# Reshaping a helical minibinder against RecX

The target is the regulatory protein RecX from a Thermotogota bacterium, possibly a single domain of it, and the starting design is an 88-residue helical minibinder.

Target: MRRRKNSPQDALKDVRRFLKYRARSVAEVVRKLSDFGYDQEVIDKTVETLKKTGEINDEEFAYIYASDMLTVYGYGPFAIRRKLTQLGIDEETALLAIDRVLSENDLNQVMLKILTLHKVSKGKIKDFLARRGFSYDQIRGLNIEGGA

Starting design: GVNYKYVYDKFFEFLREVKQLFREALEGGLTKEEFREVLQAAGRAFRREFLGDLKPSPENAKFFEKVYRKHVPARIERQAALLEKAQQ

Folding the sequences together gives this model.
């Protein structure tokens, strides 16, 4: 007789509850199922099902996550890349997702917004933005174009 | 203007093809150079399909070329190097 934590139906139900709040990476789902005590065979089958239905999709997740990191939280490409790696997104997927987000947004406006929100003094702008993962060229572009 | 989603969706399609080609190359025991040549041919076919067959707007075509130059040659080199490392 199978234990409840080895049921594919129970695993799907648990993951779908986990997914209700926000999109998750494949690695996050695998970790969650492992934490619940499901066998690897059940985890693999559950992940396969969720990929087939489109309920998990690392390409879509990477874009959503990168977009939020930049536009909502004001983190630059280096920080976003590190976080996506920590979430199990392969390098190629992460780079392409970040590139799309950068193409869709005015990076100078994002940097100016976060500087205003944190009341960053002129003498600390470079260090502040560098710590948030913006490249030197990106920061320098702001200083050249910032006339007001 | 540029339809970023449309252009990037095509690049993600190409990335998935590259991942499949990598798995096939690993199973087939291709050398780094042989796999590089496979990916270079795939990249040329991808570019030909987008610019020729799909007949994108001038704005999308120009943007596609920018993204292609930025990502595809570098990806080919990284994947060829990864194949060689995986076989050691």
């Amino acid at each position: 007789m199978r234990r409840r934590k080895n049921s594919p139906q129970d695993a799907l139900k648990d993951v779908r509850r986990f997914l209700k709040y926000r999109a998750r990476s494949v690695a996050e789902v695998v970790r969650k199922l492992s934490d619940f005590g499901y066998d690897q065979e059940v985890i693999d089958k559950t992940v396969e099902t969720l990929k087939k239905t489109g309920e998990i999709n690392d390409e879509e997740f990477a874009y959503i996550y990168a977009s939020d990191m930049l536009t909502v939280y004001g983190y630059g490409p280096f920080a976003i890349r590190r976080k996506l790696t920590q979430l199990g997104i392969d390098e190629e997927t992460a780079l392409l997702a970040i590139d799309r987000v950068l193409s869709e947004n005015d990076l100078n406006q994002v940097m100016l917004k976060i500087l205003t929100l944190h009341k960053v003094s002129k003498g600390k702008i470079k260090d502040f933005l560098a710590r948030r993962g913006f490249s030197y060229d990106q920061i320098r572009g702001l200083n050249i174009e910032g006339g007001a | 203007g540029v339809n970023y989603k449309y252009v990037y969706d095509k690049f993600f399609e190409f990335l998935r093809e590259v991942k499949q080609l990598f798995r096939e190359a690993l199973e087939g025991g291709l050398t780094k150079e042989e796999f590089r040549e496979v990916l270079q041919a795939a990249g040329r076919a991808f570019r030909r399909e987008f610019l020729g067959d799909l007949k994108p707007s001038p704005e999308n075509a120009k943007f596609f070329e920018k993204v292609y130059r930025k990502h595809v040659p570098a990806r080919i080199e990284r994947q060829a190097a990864l194949l060689e490392k995986a076989q050691q």

The binder lays helices 1 and 3 against a mostly helical stretch of the target, from D90 to E104, and also reaches target E59. In the middle, binder Y8, F11, F12 and H71 gather around target L96. Nearby, binder R16, K19, K70, R75 and R78 pair with acidic side chains.

Every structure and outcome here is computed, with the effect of each change judged from a predicted complex and never measured. Each design is made from the best so far, the incumbent, and compared with it. Substitutions are always in the binder; E59 and residues numbered 90 and above belong to the target.

## Y8I/F11E/K19L/R75K

This design scores far below the start, and the prediction cannot place it reliably. Isoleucine lacks the hydroxyl Y8 offers to D99 and S103, glutamate puts a charge where F11 meets the greasy L96, and leucine cannot replace K19's salt bridge to D90. Lysine also shortens R75's reach toward E92. Any of these could contribute.

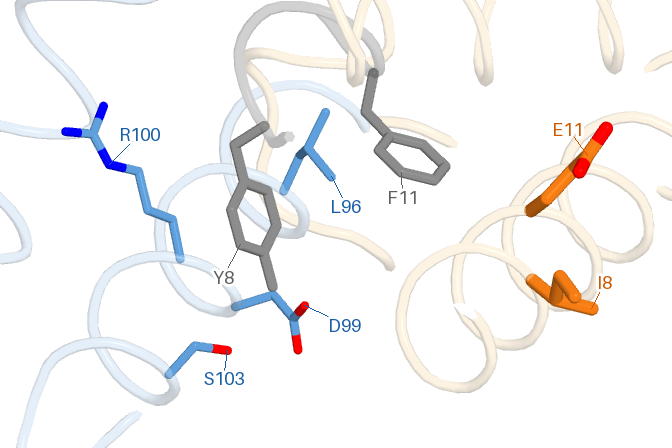
Y8I and F11E, laid onto the earlier pose near target L96, D99, R100 and S103, with old side chains gray, new ones orange and target residues blue. These views use one predicted model apiece and draw its polar contacts as dashes; only those that persist from model to model count as bonds in the text.

## K5E/F11L/F12Y/R75K

The result is a large predicted loss, with no dependable pose. On helix 1, F12 lies against E59, T93, L96 and A97, where an added hydroxyl may not fit, and leucine offers L96 less surface than F11. K5E reverses a charge beside R100, while R75K keeps the one facing E92.

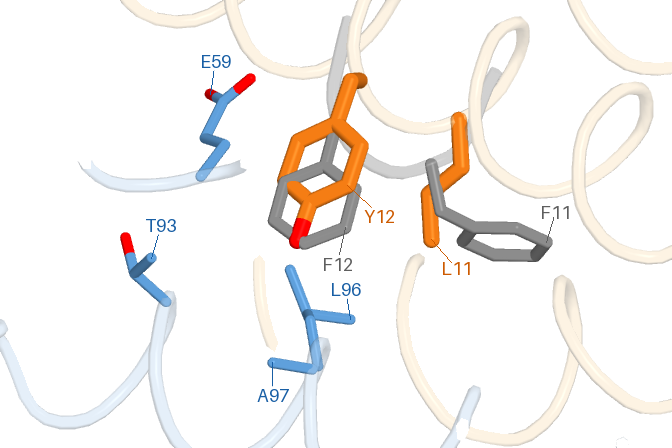
F12Y and F11L beside target E59, T93, L96 and A97.

## Y4F/Y8R/F12W/F63T

These substitutions are expected to hurt badly, and the binder finds no convincing position. Y4F removes a hydroxyl from a residue that hydrogen bonds to the S103 backbone, and F63T takes a ring off that same serine. Arginine at 8 brings positive charge near R100, and tryptophan may crowd the site F12 fills.

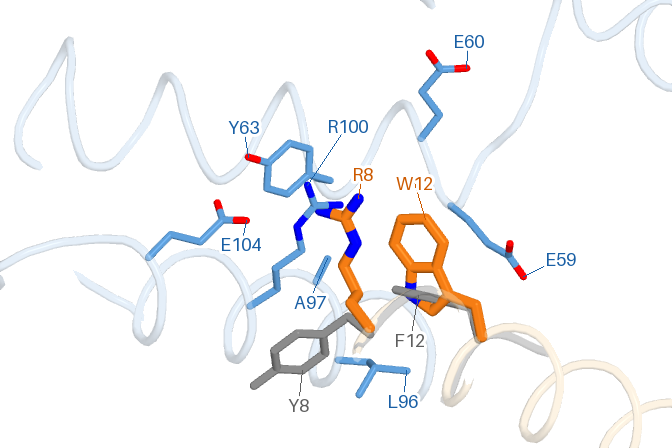
Y8R and F12W, laid onto the earlier pose near target E59, E60, Y63, L96, A97, R100 and E104.

## R47K/N60D

This pair comes out ahead in the prediction and becomes the incumbent. Neither position 47 on helix 2 nor position 60 on helix 3 touches the target steadily, before or after, so the contacts do not explain the gain.

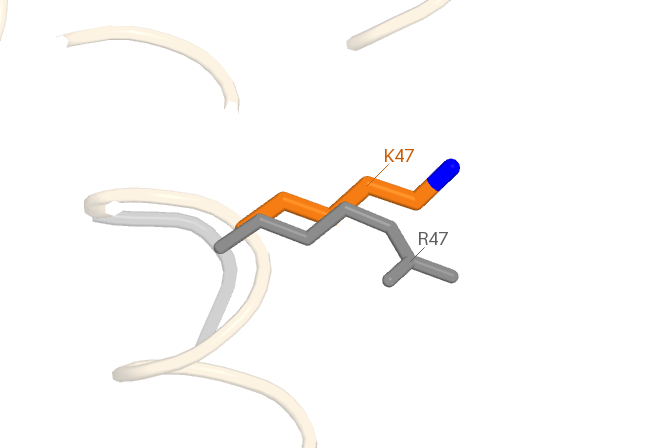
R47K, with no target residue close enough to draw.

## F63H/R69E/R75M

These helix 3 substitutions bring a predicted gain and are carried forward. M75 gives up arginine's salt bridge but still rests against E92, and binder Q79 gains a hydrogen bond to that glutamate. H63 only grazes S103, and position 69 stays clear of the target.

Y8 loses its contact with L96 and its bond to the D99 backbone, and K70 no longer packs against D99. The source of the gain is unclear, but the salt bridge at 75 appears dispensable here.

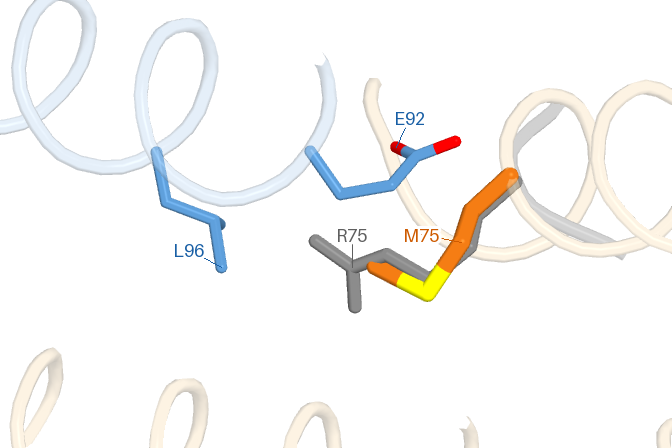
R75M beside target E92 and L96.

## Y4K/F11Y/F12V

The design falls far behind in the prediction, without a trustworthy pose. All three helix 1 rings change: lysine replaces the one lying on S103 and E104, position 11 gains a hydroxyl near L96, and valine is probably too small to span from E59 to A97 as F12 does.

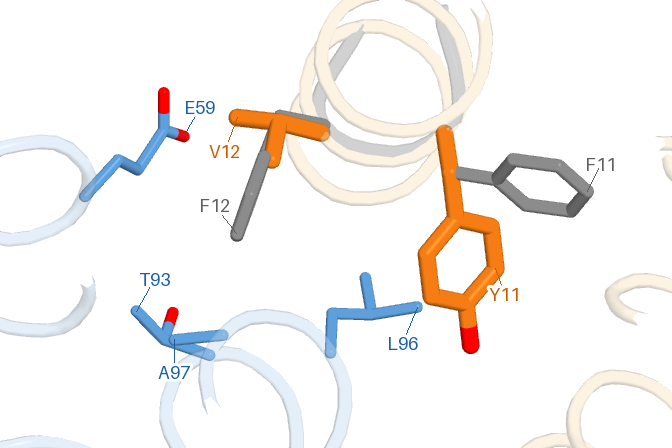
F12V and F11Y, laid onto the earlier pose near target E59, T93, L96 and A97.

## Y4H/K5D/R78Y

Here the predicted loss is large, and the binder shifts. H4 loses tyrosine's hold on S103 and E104, while D5 sits near the like-charged E104, a probable repulsion. Y78 rests on E92 but cannot form arginine's salt bridge. The Y8–S103 hydrogen bond goes too, along with F12's contact with T93 and L15's with L96.

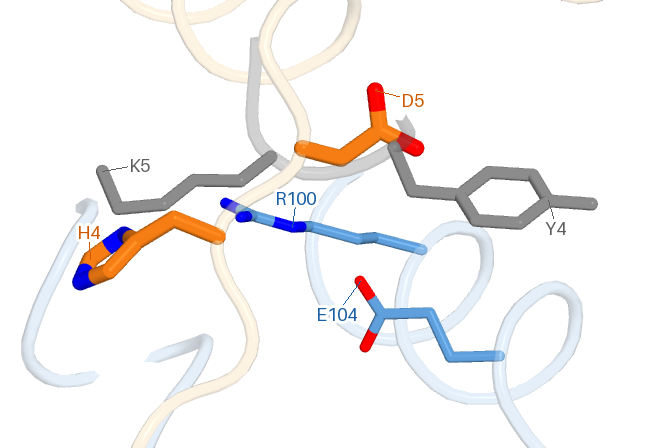
Y4H and K5D near target R100 and E104, with the old binder laid onto the new pose.

## Y8H/R78K

Together these score far below the incumbent. H8 still lies against D99 and R100 but loses tyrosine's hydrogen bonds to D99 and S103, and K19 lets go of T93. K78 forms salt bridges with both E91 and E92, which makes the shorter ring at 8 the likelier culprit, though neither substitution is tested alone.

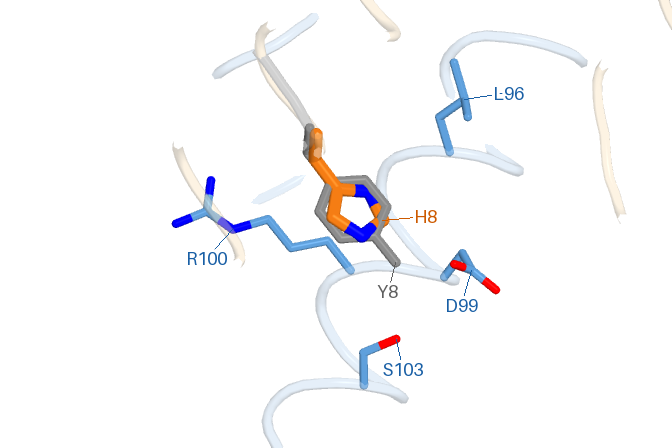
Y8H beside target L96, D99, R100 and S103.

## F12M/L15Q/H63R/Q79R

This combination is a predicted loss. M12 keeps most of phenylalanine's partners but misses A97, and Q15 trades leucine's packing on E92, T93 and L96 for a hydrogen bond to T93. On helix 3, R63 bonds to S103 and R79 forms a salt bridge with E92, while H71 loses its bond to D99. The new polar contacts seemingly cannot make up for the thinner central packing.

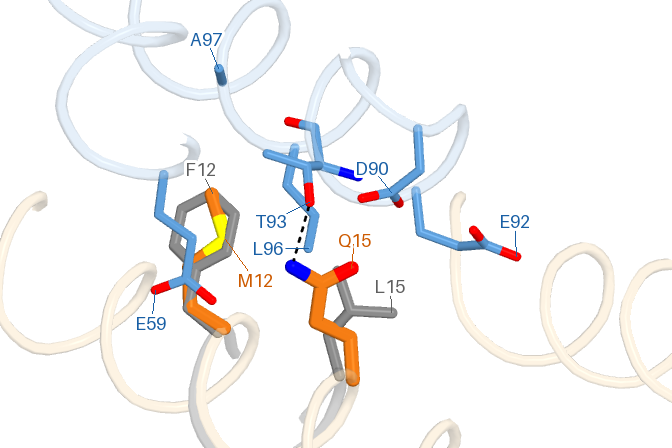
F12M and L15Q beside target E59, D90, E92, T93, L96 and A97.

## K5W/K70S/H71R

The prediction puts this design far behind and leaves its placement uncertain. Serine removes K70's salt bridge to D99. A long, charged arginine replaces H71, which both bonds to D99 and nestles against L95 and L96, and tryptophan adds bulk where K5 meets R100.

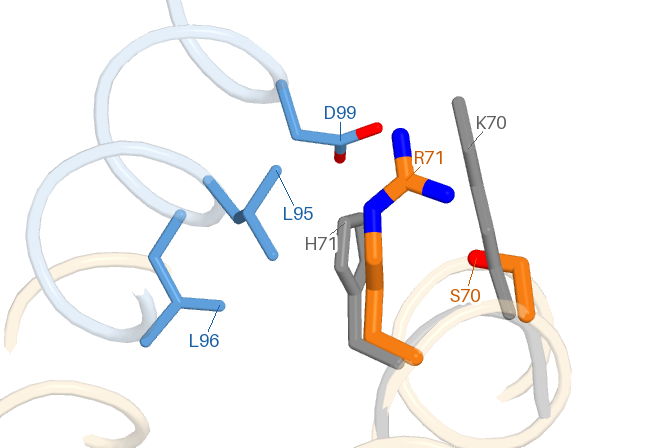
H71R and K70S, laid onto the earlier pose near target L95, L96 and D99.

## K5Y/H71F

These two are expected to hurt severely, and no reliable pose emerges. Phenylalanine could suit L95 and L96, but it has no ring nitrogen to bond with D99. That may matter, although K5Y also removes a positive charge facing a largely acidic surface.

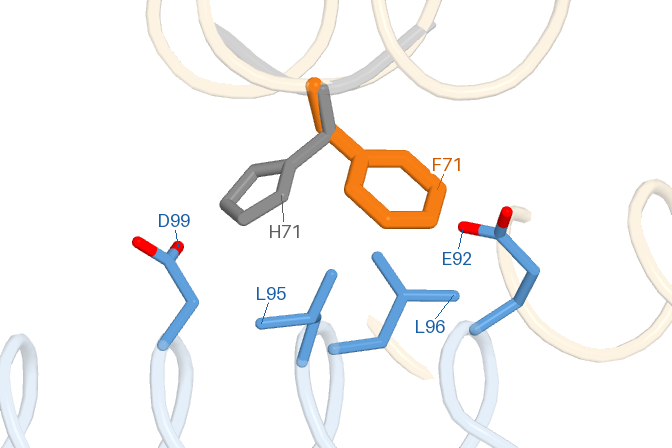
H71F, laid onto the earlier pose near target E92, L95, L96 and D99.

## K19E/R78F

This design scores far lower, with its position unresolved. Both substitutions remove salt-bridge partners, K19 on helix 1 for D90 and R78 on helix 3 for E92. Glutamate at 19 would also be expected to repel D90.

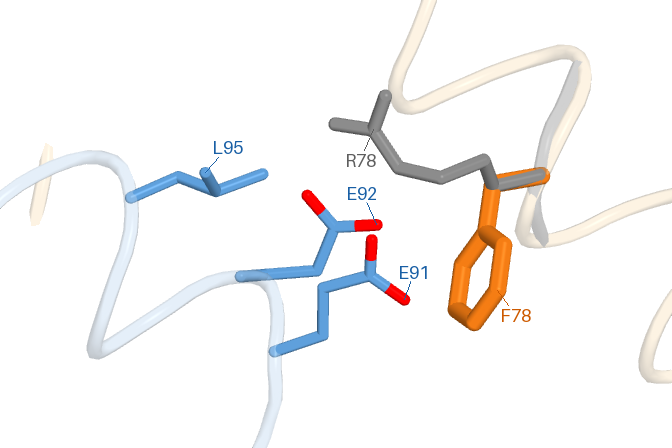
R78F, laid onto the earlier pose near target E91, E92 and L95.

## H71W/M75R/R78G

A large predicted loss follows. W71 touches only L96, giving up L95 and D99. R75 recovers its salt bridge with E92, but G78 loses its own, and glycine may loosen the helix. Q79 also releases E92, and L15 and K19 release T93.

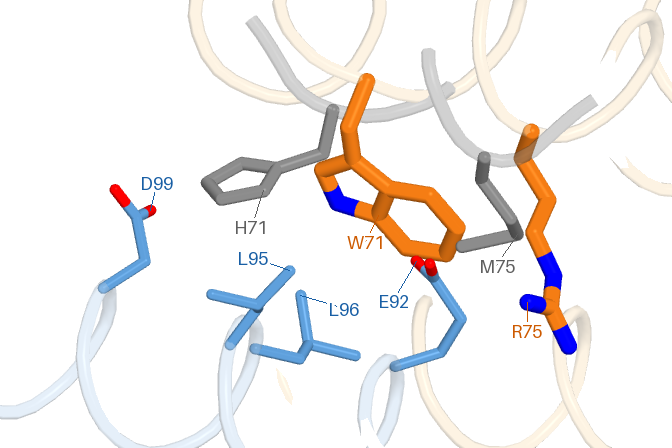
H71W and M75R beside target E92, L95, L96 and D99.

## L15M/V67M/R78L

This set comes out well behind in the prediction. M15 keeps only E92 of leucine's three partners, M67 skims L96 and D99 much as valine does, and L78 hardly reaches E92. Y8 regains L96, but the K19–T93 and H71–L95 contacts disappear. Nonpolar side chains alone seem insufficient: shape and charge probably matter too.

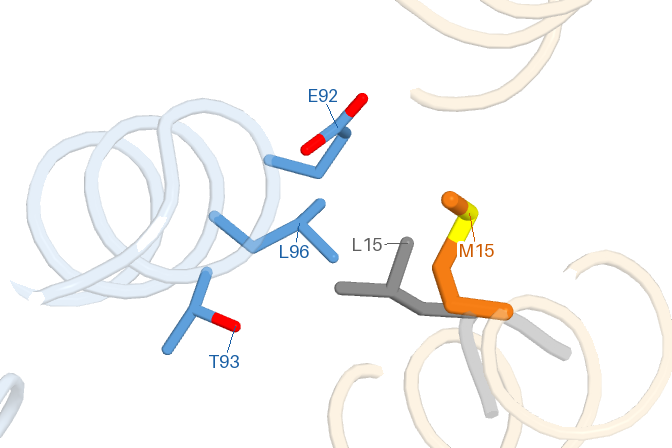
L15M beside target E92, T93 and L96.

## Y8W/K19F/H71Y/Q79E

The predicted loss is steep, and the pose cannot be trusted. Larger rings replace Y8 and H71, the two hydrogen bond partners of D99, and may not preserve that geometry. F19 cannot pair with D90, and E79 sets a negative charge where glutamine bonds to E92.

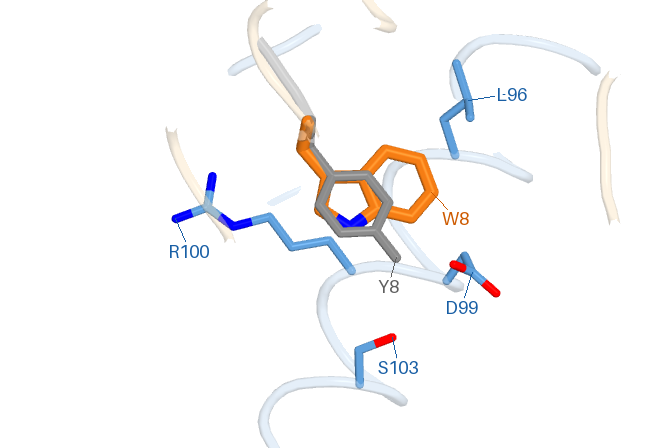
Y8W, laid onto the earlier pose near target L96, D99, R100 and S103.

## K5T/Y8F/L15A/R78S

This design lands far below the incumbent, with no settled pose. F8 keeps the ring but lacks the hydroxyl for D99 and S103. The other three substitutions shorten side chains that meet R100, the patch around T93, and E92, so the hydroxyl cannot be singled out.

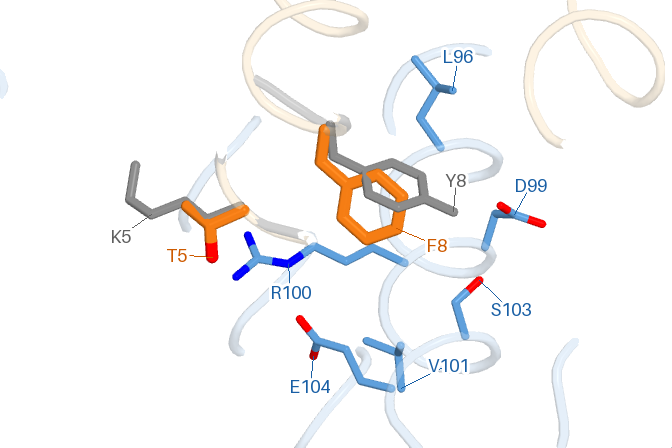
Y8F and K5T, laid onto the earlier pose near target L96, D99, R100, V101, S103 and E104.

## F22Y/G28K/V38E/H63F

These four score above the incumbent and are kept. Restored F63 packs against S103, Y8 recovers its bond to the D99 backbone, and K70 settles against D99 again. Positions 22 and 28 on helix 1 and 38 on helix 2 make no lasting target contact. The phenylalanine is a plausible contributor, though the others could help indirectly.

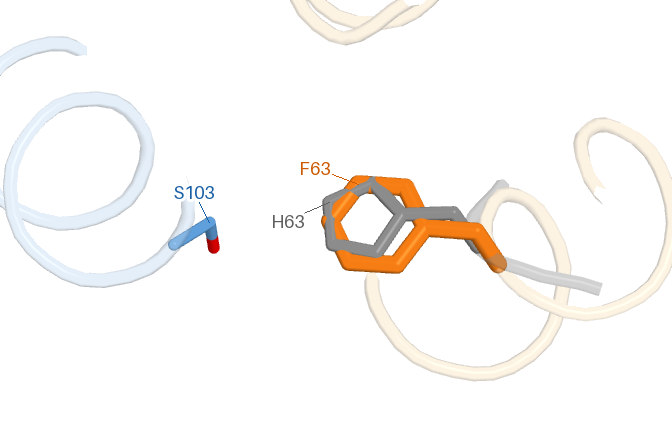
H63F beside target S103.

## Y4A/L15F/V67K/Q79N

The outcome is a large predicted loss. A4 no longer reaches the target, and F15 holds E92 and L96 but misses T93. K67 gains a salt bridge with D99, and N79 keeps the hydrogen bond to E92. However, Y8 and F63 both lose S103, and H71 loses L95, suggesting that this end of the interface loosens without Y4.

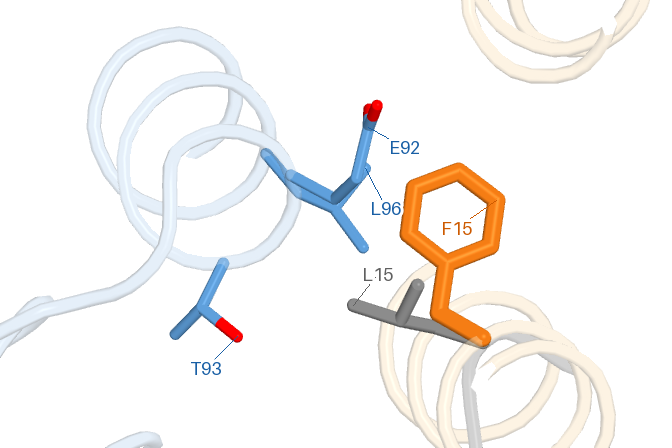
L15F beside target E92, T93 and L96.

## What this target wants

The best design comes from the F22Y/G28K/V38E/H63F step. It also carries R47K/N60D/R69E/R75M, and position 63 is back to its original phenylalanine. It scores far above the start, with a confidently predicted interface, although of its differences from the start only M75 touches the target.

Final design: GVNYKYVYDKFFEFLREVKQLYREALEKGLTKEEFREELQAAGRAFKREFLGDLKPSPEDAKFFEKVYEKHVPAMIERQAALLEKAQQ

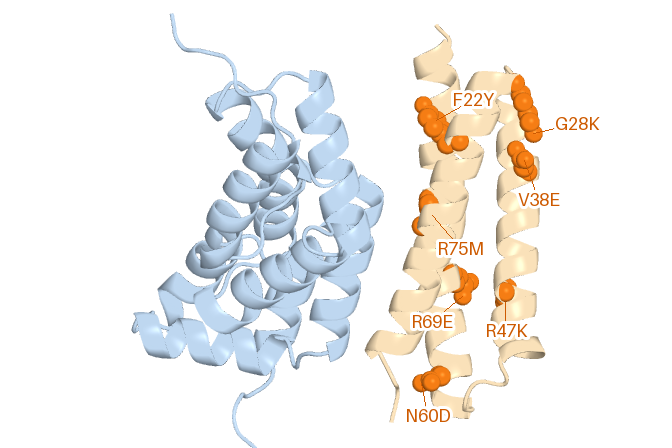
The final complex, with the target pale blue, the binder pale orange and side chains that differ from the start as orange spheres.

The predictions favor a fitted nonpolar center, with binder F11, F12 and L15 covering target L96 and the surface around T93. Beside it they favor rings that also hydrogen bond: Y4 to the S103 backbone, Y8 to D99 and S103, and H71 to D99. F63 adds packing on S103, and K5 rests on R100.

Around the rim, the favored designs keep positive side chains opposite the target's acids: R16 for E59, K19 for D90, K70 for D99 and R78 for E92. Position 75 accepts methionine, with Q79 bonding to E92 nearby.

The predictions argue against resizing the central side chains, placing acids at 5, 19 or 79, and trading packing for extra polar contacts. Because substitutions always come in groups, these preferences are inferences from combinations, and whether any of these designs really binds is unknown.